# Nanobody mutations against a Novosphingobium toxin

The target, a toxin from Novosphingobium: MLPAAMRLEQSRLAKADLESIFEYGLLHFGIDRVLAYLDHIEGRFQQLLTYPRSGRIEQDLSGTLYSTSCEAHRIYYELTDNTVVIVRVLHKSMDASRWIG

The starting nanobody, numbered sequentially along the chain: QVQLVESGGGLVQAGGSLRLSCAASGYTFHDPNMGWFRQAPGKEREGVAAMLPIFHRPLYADSVKGRFTISRDKGKNTVYLQMDSLKPEDTATYYCAAFGSALRIGGYSQWGQGTQVTVSS

Predicted starting complex, target first:
């Protein structure tokens, strides 16, 4: 066990969000474009493991909710002592207050 | 410094099977994004299958779902593509690629030299 290492977890809804991104991208842009897109999202997840407080603080109401942008999406996450929990990955055009709860 | 070597291509009759291998060397991390791509003569290169750590399952192009299976042997840092129920339209040069933000120090993805798969009627 690495004492200072952060772990990454995905909520059920975040997993569904990533599935939707893949399916939409596959249908509309083809597998090459959607794989590159998902790669950028993965890279942002890795950056969060190194710099977990680099995101913008969102609401004071749901605990320690943070977000950071990646491409056309915004990644919403929470922090525990050892874990970055990806809560949602929402398109920037979506109303986050409606979809996070 | 990262090197990818594909193998396992060849000539096979329609309905047959092949297993492609991609051996990766020069990596210092445990779980790179790996994928298979293909290019047929006169066509653009297309993605076939990929394994990304942010997904709990492999990803496939629609044209190969149910027929192809990507897998990884982490002990050897090797990725495989099992191709079953092959069709003449699967004829192409198949390329292995390693990609991902952890591999993008300097902004690069890495590709192998390709292996030819030919499916005869």
């Amino acid at each position: 066990m690495l004492p200072a290492a952060m772990r990454l977890e995905q909520s059920r809804l975040a997993k569904a969000d990533l599935e939707s991104i893949f399916e939409y991208g596959l249908l509309h842009f083809g597998i090459d474009r959607v794989l590159a897109y998902l790669d950028h999202i993965e890279g942002r997840f890795q950056q969060l493991l190194t710099y977990p407080r680099s995101g913008r603080i969102e609401q004071d109401l749901s605990g320690t909710l943070y977000s950071t942008s990646c491409e056309a999406h915004r990644i919403y996450y929470e922090l525990t002592d050892n874990t970055v929990v990806i809560v949602r990955v929402l398109h920037k055009s979506m109303d986050a207050s409606r979809w996070i709860g | 410094q990262v090197q990818l070597v594909e193998s396992g291509g060849g000539l096979v009759q329609a309905g047959g099977s092949l297993r492609l291998s991609c051996a990766a060397s020069g990596y210092t991390f445990h779980d790179p994004n790996m994928g298979w791509f293909r290019q047929a003569p006169g066509k653009e290169r297309e993605g076939v299958a990929a394994m990304l750590p942010i997904f709990h399952r492999p990803l496939y192009a629609d044209s190969v779902k149910g027929r192809f299976t990507i897998s990884r042997d982490k002990g050897k840092n090797t990725v495989y593509l099992q191709m079953d129920s092959l069709k003449p339209e699967d004829t192409a040069t198949y390329y292995c690629a390693a990609f991902g933000s952890a591999l993008r120090i300097g902004g690069y993805s890495q590709w192998g030299q390709g292996t030819q798969v030919t499916v005869s009627s």

All structures and outcomes here are computed predictions, not measurements.

## Candidate 1: F55P, L59Q, F99I, G100P

The binder's Phe55 rests against the target's Leu18, Glu19 and Leu38, and Leu59 against Phe22, both from CDR2. In CDR3, Phe99 grazes the target's Leu35 and Asp39, and Gly100 grazes Asp39. How do these four mutations change affinity for the target?

Prediction: They probably lower it, so the starting design remains the running best. No reliable pose emerges. Lost hydrophobic packing or the constraint of two prolines could be responsible.

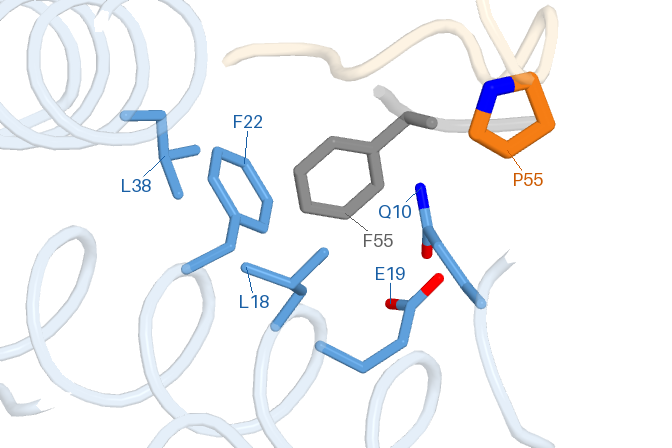
F55P overlaid on the earlier pose near the target's Leu18, Glu19 and Leu38, with the old side chain gray, the new one orange and target residues blue. In every panel, a dashed line is a polar contact in that particular model; a bond that most other predictions lack is treated as absent in the text.

## Candidate 2: F99W

The binder's Phe99 only brushes the target's Leu35 and Asp39. If you tried F99W, what outcome for binding would you anticipate?

Prediction: Essentially no change, and the running best stands. Trp99 settles against the target's Asp39 and the binder's His56 gains a hydrogen bond to Glu19, but the binder's Ile54 leaves Phe45. These shifts may cancel out.

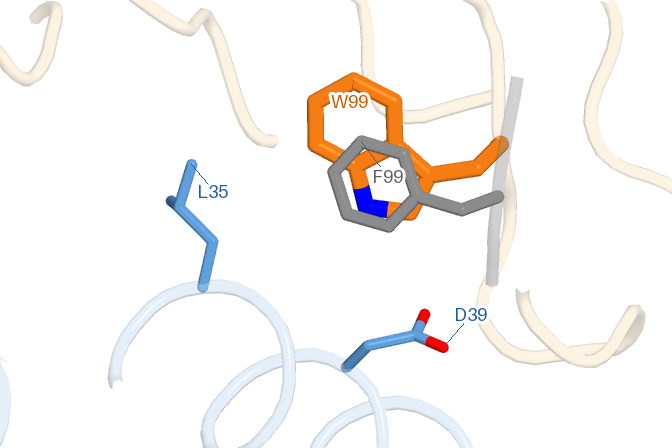
F99W with the target's Leu35 and Asp39.

## Candidate 3: P53R

Pro53, in the binder's CDR2, lies against the target's Glu42. Does the P53R variant weaken or strengthen association with the target?

Prediction: It strengthens it greatly and becomes the running best. Arg53 keeps the packing on Glu42 and adds a salt bridge, although the binder's His56 slips off the target's Lys15. A long side chain with a polar tip probably suits this acidic spot better than proline's compact ring.

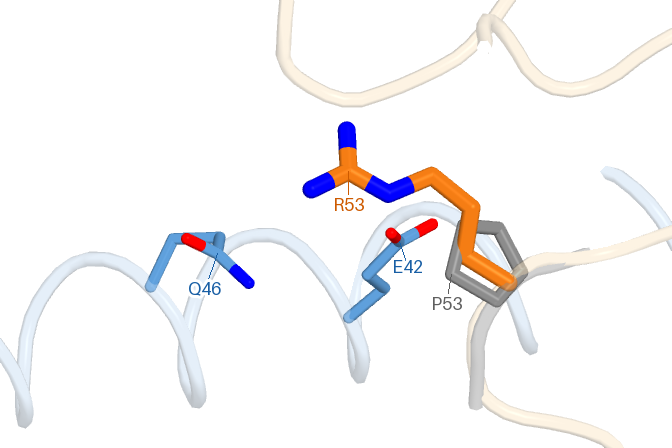
P53R with the target's Glu42 and Gln46.

## Candidate 4: F55I

The binder's Phe55 now contacts the target's Leu18, Glu19, Phe22 and Leu38. What effect do you predict for F55I on complex formation?

Prediction: Complex formation is favored, and F55I joins P53R in the running best. Ile55 gives up Phe22 but keeps the other partners, and the binder's His56 returns to the target's Lys15. A smaller hydrophobic side chain may let the loop sit more comfortably on the target's helices.

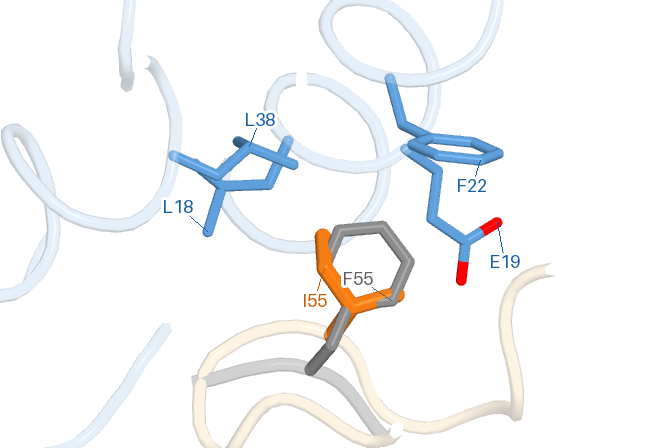
F55I with the target's Leu18, Glu19, Phe22 and Leu38.

## Candidate 5: L59I

The binder's Leu59 leans on the target's Phe22. How does L59I change affinity?

Prediction: It probably lowers it, so Leu59 stays. Ile59 reaches the target's Leu35 as well as Phe22, and the binder's Phe37 also meets Leu35, while Ile55 loses the target's Glu19. The contacts do not explain the decline, though branching closer to the backbone may fit poorly here.

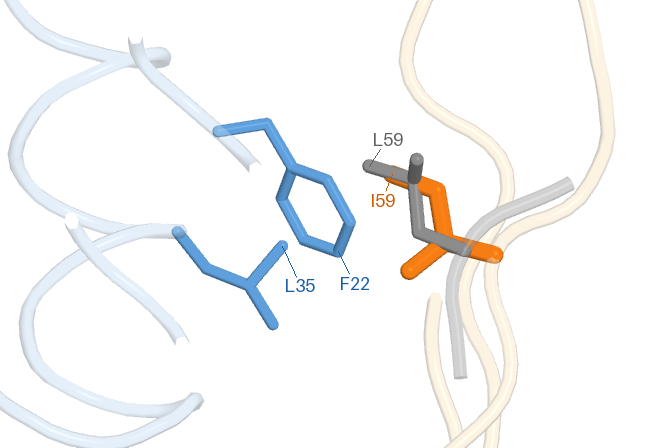
L59I with the target's Phe22 and Leu35.

## Candidate 6: L52V, H56N, G100M, R104S

In CDR2, the binder's Leu52 sits on the target's Leu35 and Leu38, and His56 on Lys15. In CDR3, Gly100 grazes the target's Asp39, and Arg104 has no lasting partner. What would you anticipate for binding with all four mutations?

Prediction: A large decline, so none is kept. Val52 only skims the target's Leu35, Asn56 loses Lys15, Met100 still just grazes Asp39, and Ser104 stays unengaged. Shortening the side chain over the two leucines is a plausible cause, but it is not tested alone.

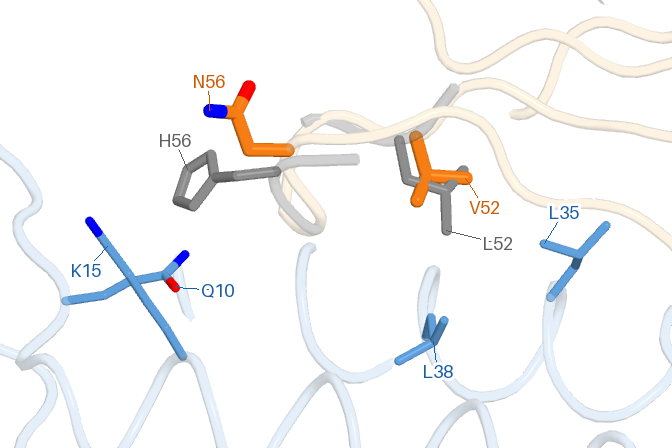
L52V and H56N with the target's Lys15, Leu35 and Leu38.

## Candidate 7: F99W, S101F, L103P, G107R

All four positions lie in the binder's CDR3. Ser101 lightly touches the target's Asp39, Gly43 and Gln46, while Phe99, Leu103 and Gly107 now make no consistent contact. Does this variant weaken or strengthen the association?

Prediction: It strengthens it, and all four mutations enter the running best. Phe101 lies against the target's Gly43 and Gln46, and Arg107 forms a salt bridge with Asp39. Trp99 brushes Asp39, and Pro103 has no partner. A ring over the open surface at a glycine and a charge opposite an aspartate both make chemical sense, but neither can be credited separately.

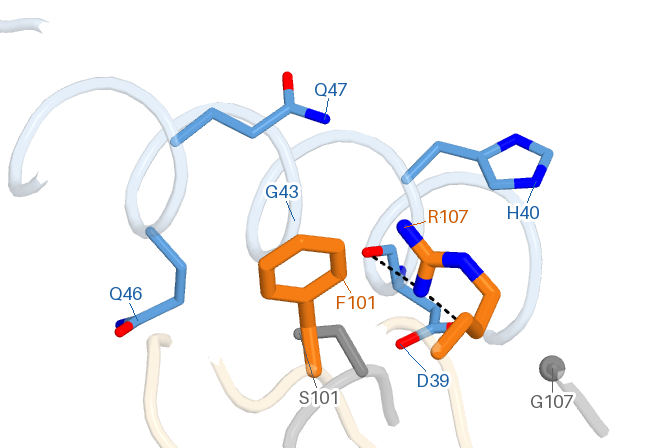
S101F and G107R with the target's Asp39, Gly43 and Gln46.

## Candidate 8: A50E, L52I, R53L, G100V

The binder's Ala50, in CDR2, contacts the target's Leu35, and Leu52 contacts Leu35 and Leu38. Arg53 pairs with the target's Glu42, and Gly100 grazes Asp39 and Glu42. What do you predict for complex formation after these mutations?

Prediction: It is strongly disfavored, leaving the running best unchanged. The pose shifts: Glu50 and Ile52 only skim the target's Leu35, Leu53 and Val100 lose contact, and the binder's framework lets go of the target's Ile31 and Asp32. Placing a charge against a leucine and removing the partner of Glu42 may both contribute.

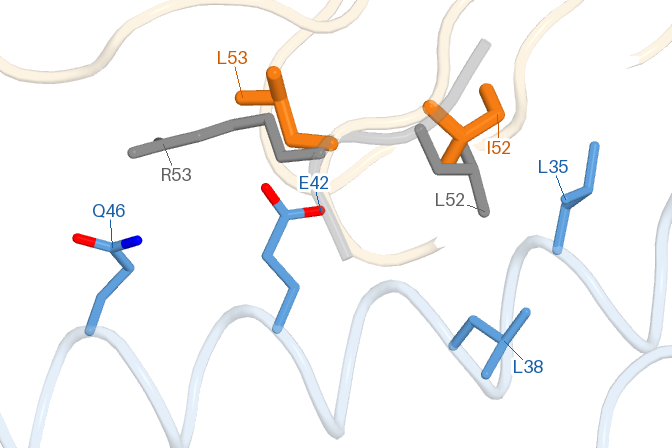
L52I and R53L with the target's Leu35, Leu38 and Glu42.

## Candidate 9: R53V, L59F, G100A, R107K

The binder's Arg53 and Arg107 form salt bridges with the target's Glu42 and Asp39, respectively. Gly100 brushes both acids, and Leu59 meets the target's Phe22. How do these mutations change affinity?

Prediction: They probably lower it sharply and are not carried forward. In a shifted pose, Val53 hardly reaches the target's Glu42, Ala100 and Lys107 have no stable partners, and Phe59 lies on the target's Phe22 and Glu23. Both salt bridges vanish even though lysine keeps a positive charge. That loss may matter, as may the added bulk at 59.

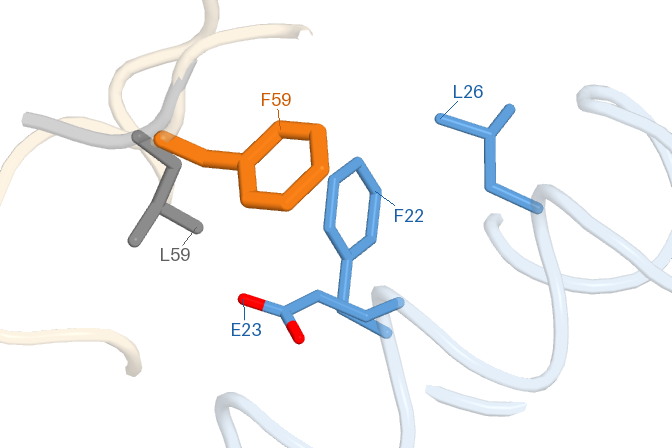
L59F with the target's Phe22, Glu23 and Leu26, the old binder overlaid on the new pose.

## Candidate 10: I55W

The binder's Ile55 nestles against the target's Leu18 and Leu38. If you tried I55W, what would you anticipate for binding?

Prediction: A steep decline, so Ile55 remains. Trp55 touches the target's Leu18 and Glu19 but misses Leu38. Its binder neighbors also lose ground, with Ile54 leaving Leu18 and His56 leaving Lys15. Together with F55I, this suggests a site with little room for large rings.

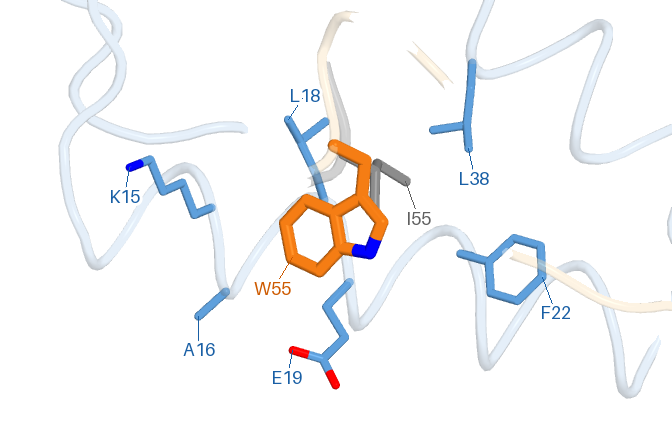
I55W with the target's Lys15, Leu18, Glu19 and Leu38.

## Candidate 11: L59F

The binder's Leu59 has the target's Phe22 as its partner. Does L59F by itself weaken or strengthen the association?

Prediction: It weakens it greatly, and the running best holds. Phe59 spreads over the target's Phe22, Ile31, Leu35 and Leu38, but the binder's framework residues Ala61 and Asp62 come away from Ile31 and Leu26. The ring may wedge the surfaces apart, so that extra contacts make a poorer fit.

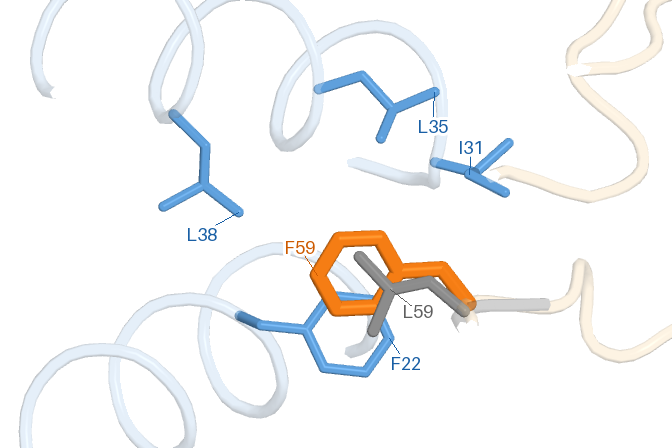
L59F with the target's Phe22, Ile31, Leu35 and Leu38.

## Candidate 12: R53Y

The binder's Arg53 lies along the target's Glu42 and forms a salt bridge with it. What do you predict R53Y does to complex formation?

Prediction: It is essentially unaffected, and the running best keeps Arg53. Tyr53 loses the salt bridge but still covers Glu42 and also reaches the target's Leu8. Positive charge therefore seems dispensable here if another long side chain makes up for it with packing.

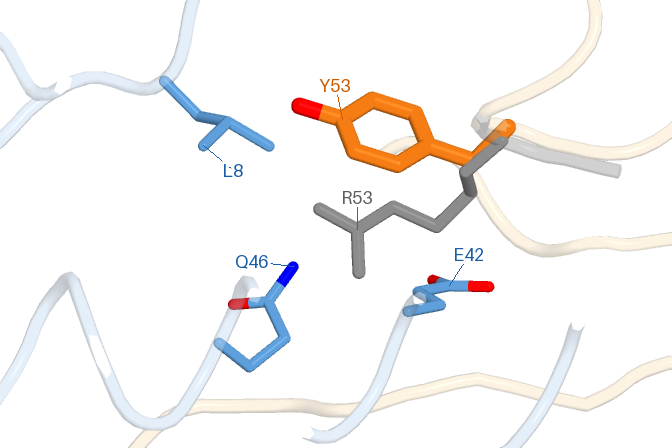
R53Y with the target's Leu8 and Glu42.

## Candidate 13: N33R, R57L, L59I, R107F

Asn33, in the binder's CDR1, hydrogen-bonds to the target's Glu42. Arg57, in CDR2, forms salt bridges with the target's Glu19 and Glu23, Leu59 meets Phe22, and Arg107 pairs with Asp39. How does this set of mutations change affinity?

Prediction: It probably lowers it a great deal and is dropped. No trustworthy pose is found. Replacing two arginines with hydrophobic residues likely leaves target acids unpaired, and L59I was already unfavorable alone.

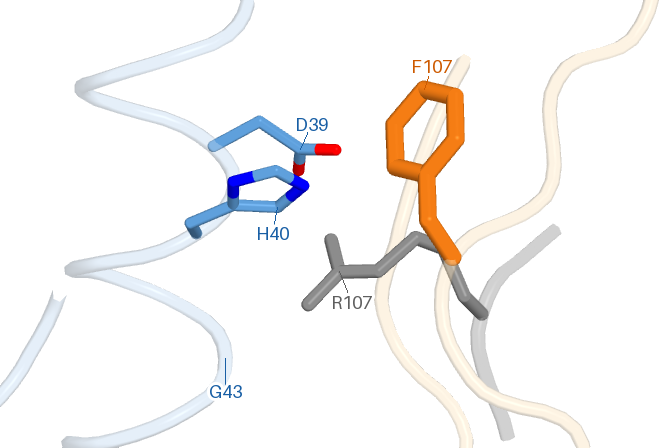
R107F overlaid on the earlier pose near the target's Asp39, His40 and Gly43.

## Candidate 14: H56G

The binder's His56 rests on the target's Lys15. If you tried H56G, what outcome for binding would you expect?

Prediction: Essentially no change, so His56 stays in the running best. Gly56 makes no lasting contact with the target. Since the whole side chain can go, its contact with Lys15 probably contributes little.

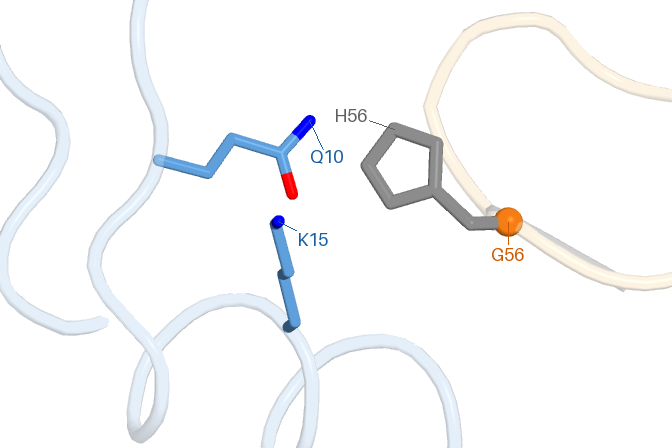
H56G with the target's Gln10 and Lys15.

## Candidate 15: L52Y

The binder's Leu52 covers the target's Leu35 and Leu38. Does the L52Y variant weaken or strengthen the association?

Prediction: It weakens it, and Leu52 is retained. Tyr52 keeps both leucines and adds packing and hydrogen bonds with the target's Asp39 and Glu42, along with hydrogen bonds to the target's backbone. However, the binder's Ile54 loses Leu38, and Asp62 loses the target's Leu26. Crowding, or the cost of burying a hydroxyl, may outweigh the new bonds.

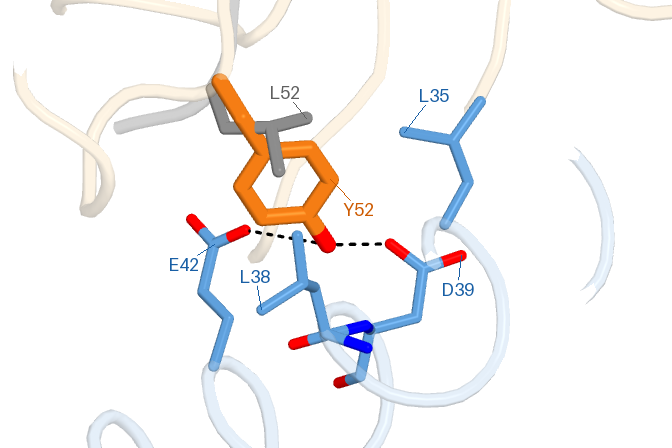
L52Y with the target's Leu35, Leu38, Asp39 and Glu42.

## Candidate 16: N33F, A50L, L52E, F101Y

The binder's Asn33 hydrogen-bonds to the target's Glu42. Ala50 and Leu52 share the target's Leu35, Leu52 also meets Leu38, and Phe101 covers Gly43 and Gln46. What do you predict for complex formation with these mutations?

Prediction: It is heavily disfavored, and the running best is unchanged. The complex has no dependable pose. A glutamate facing two leucines on an acidic helix is one suspect, and the lost hydrogen bond at 33 is another.

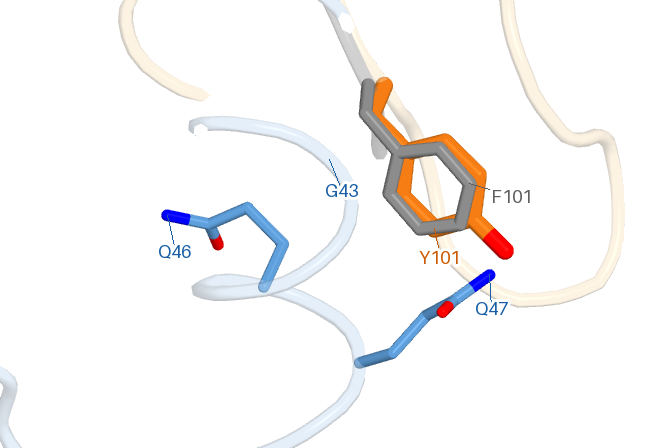
F101Y overlaid on the earlier pose near the target's Gly43, Gln46 and Gln47.

## Candidate 17: N33V, I54F, I55V, L59Y

The binder's Ile54, in CDR2, contacts the target's Leu18, Leu38, Ile41, Glu42 and Phe45, and its backbone hydrogen-bonds to Gln10. Asn33 bonds to the target's Glu42, Ile55 meets Leu18 and Leu38, and Leu59 meets Phe22. How do these mutations change affinity?

Prediction: They probably lower it markedly, so none is adopted. No convincing pose appears. Rings at 54 and 59 may overfill their sites, as L59F suggests for the latter, but the effects cannot be separated.

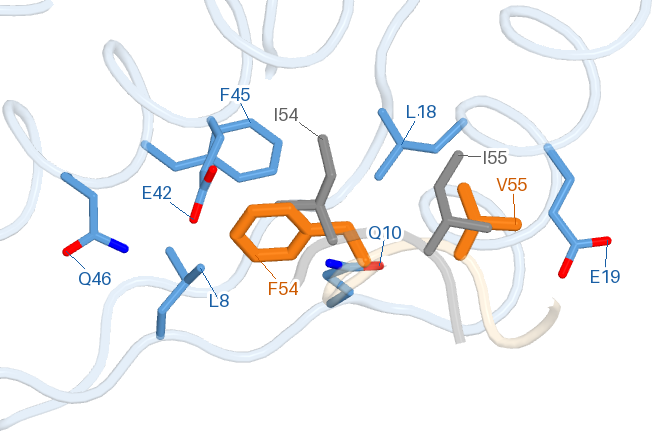
I54F and I55V overlaid on the earlier pose near the target's Gln10, Leu18, Glu42 and Phe45.

## Candidate 18: N33W, L52F, I54L, G100Y

The binder's Asn33 bonds to the target's Glu42, and Leu52 lies on Leu35 and Leu38. Ile54 sits among the target's Leu18, Leu38, Ile41, Glu42 and Phe45, while Gly100 grazes Asp39 and Glu42. What would you anticipate for binding with these mutations?

Prediction: A large decline, and the running best stands. The pose is too uncertain to read contacts from. Three new aromatic side chains may be too bulky for this stretch of helix.

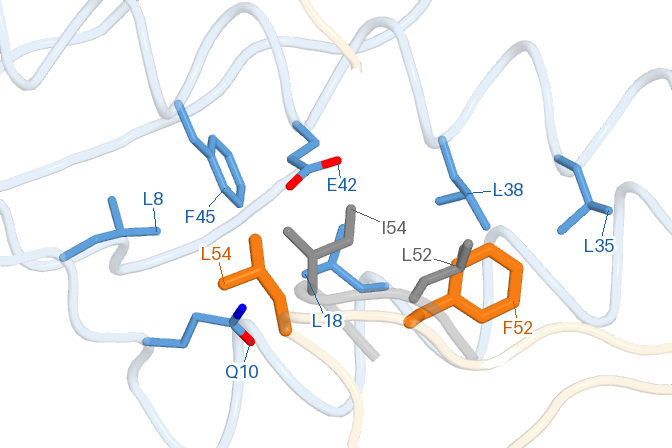
I54L and L52F overlaid on the earlier pose near the target's Leu18, Leu35, Leu38 and Phe45.

## The overall best design

Candidate 7 is the overall best, carrying P53R, F55I, F99W, S101F, L103P and G107R. Its modelled interface is confident, and it is predicted to bind far better than the starting nanobody.

Its sequence: QVQLVESGGGLVQAGGSLRLSCAASGYTFHDPNMGWFRQAPGKEREGVAAMLRIIHRPLYADSVKGRFTISRDKGKNTVYLQMDSLKPEDTATYYCAAWGFAPRIGRYSQWGQGTQVTVSS

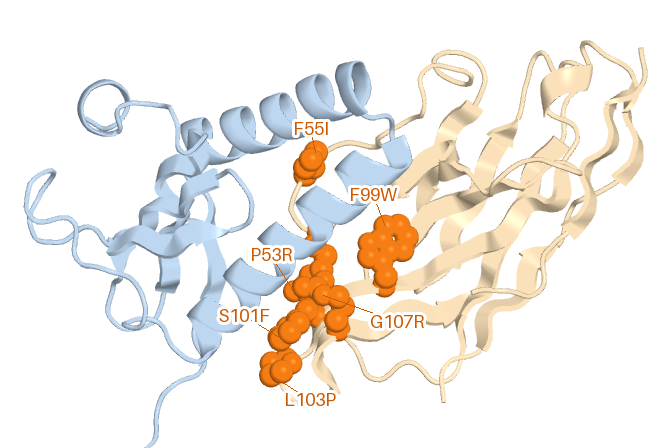
The final complex, with the target pale blue, the binder pale orange and side chains that differ from the start as orange spheres.

## What this target wants from a binder

The predictions favor modest aliphatic side chains on the target's hydrophobic helical face. The binder's Ala50, Leu52, Ile54, Ile55 and Leu59 cover the target's Leu18, Phe22, Leu35, Leu38, Ile41 and Phe45. The framework extends this surface, with Phe37 on the target's Leu35, Ala61 on Ile31, Asp62 on Leu26 and the Gly47 backbone bonded to Asp32.

Around that core, the favored design supplies partners for the target's acids: Asn33 and Arg53 for Glu42, Arg57 for Glu19 and Glu23, and Arg107 for Asp39. Tyrosine serves about as well at binder position 53, and position 56 tolerates glycine. Phe101 covers the target's Gly43 and Gln46, though the evidence for it, as for Asn33, Ile54, Arg57 and Arg107, comes only from combined mutations.

The predictions argue against aromatic rings at binder positions 52, 55 and 59, against even isoleucine at 59, and against extra contacts that displace neighboring residues from the target.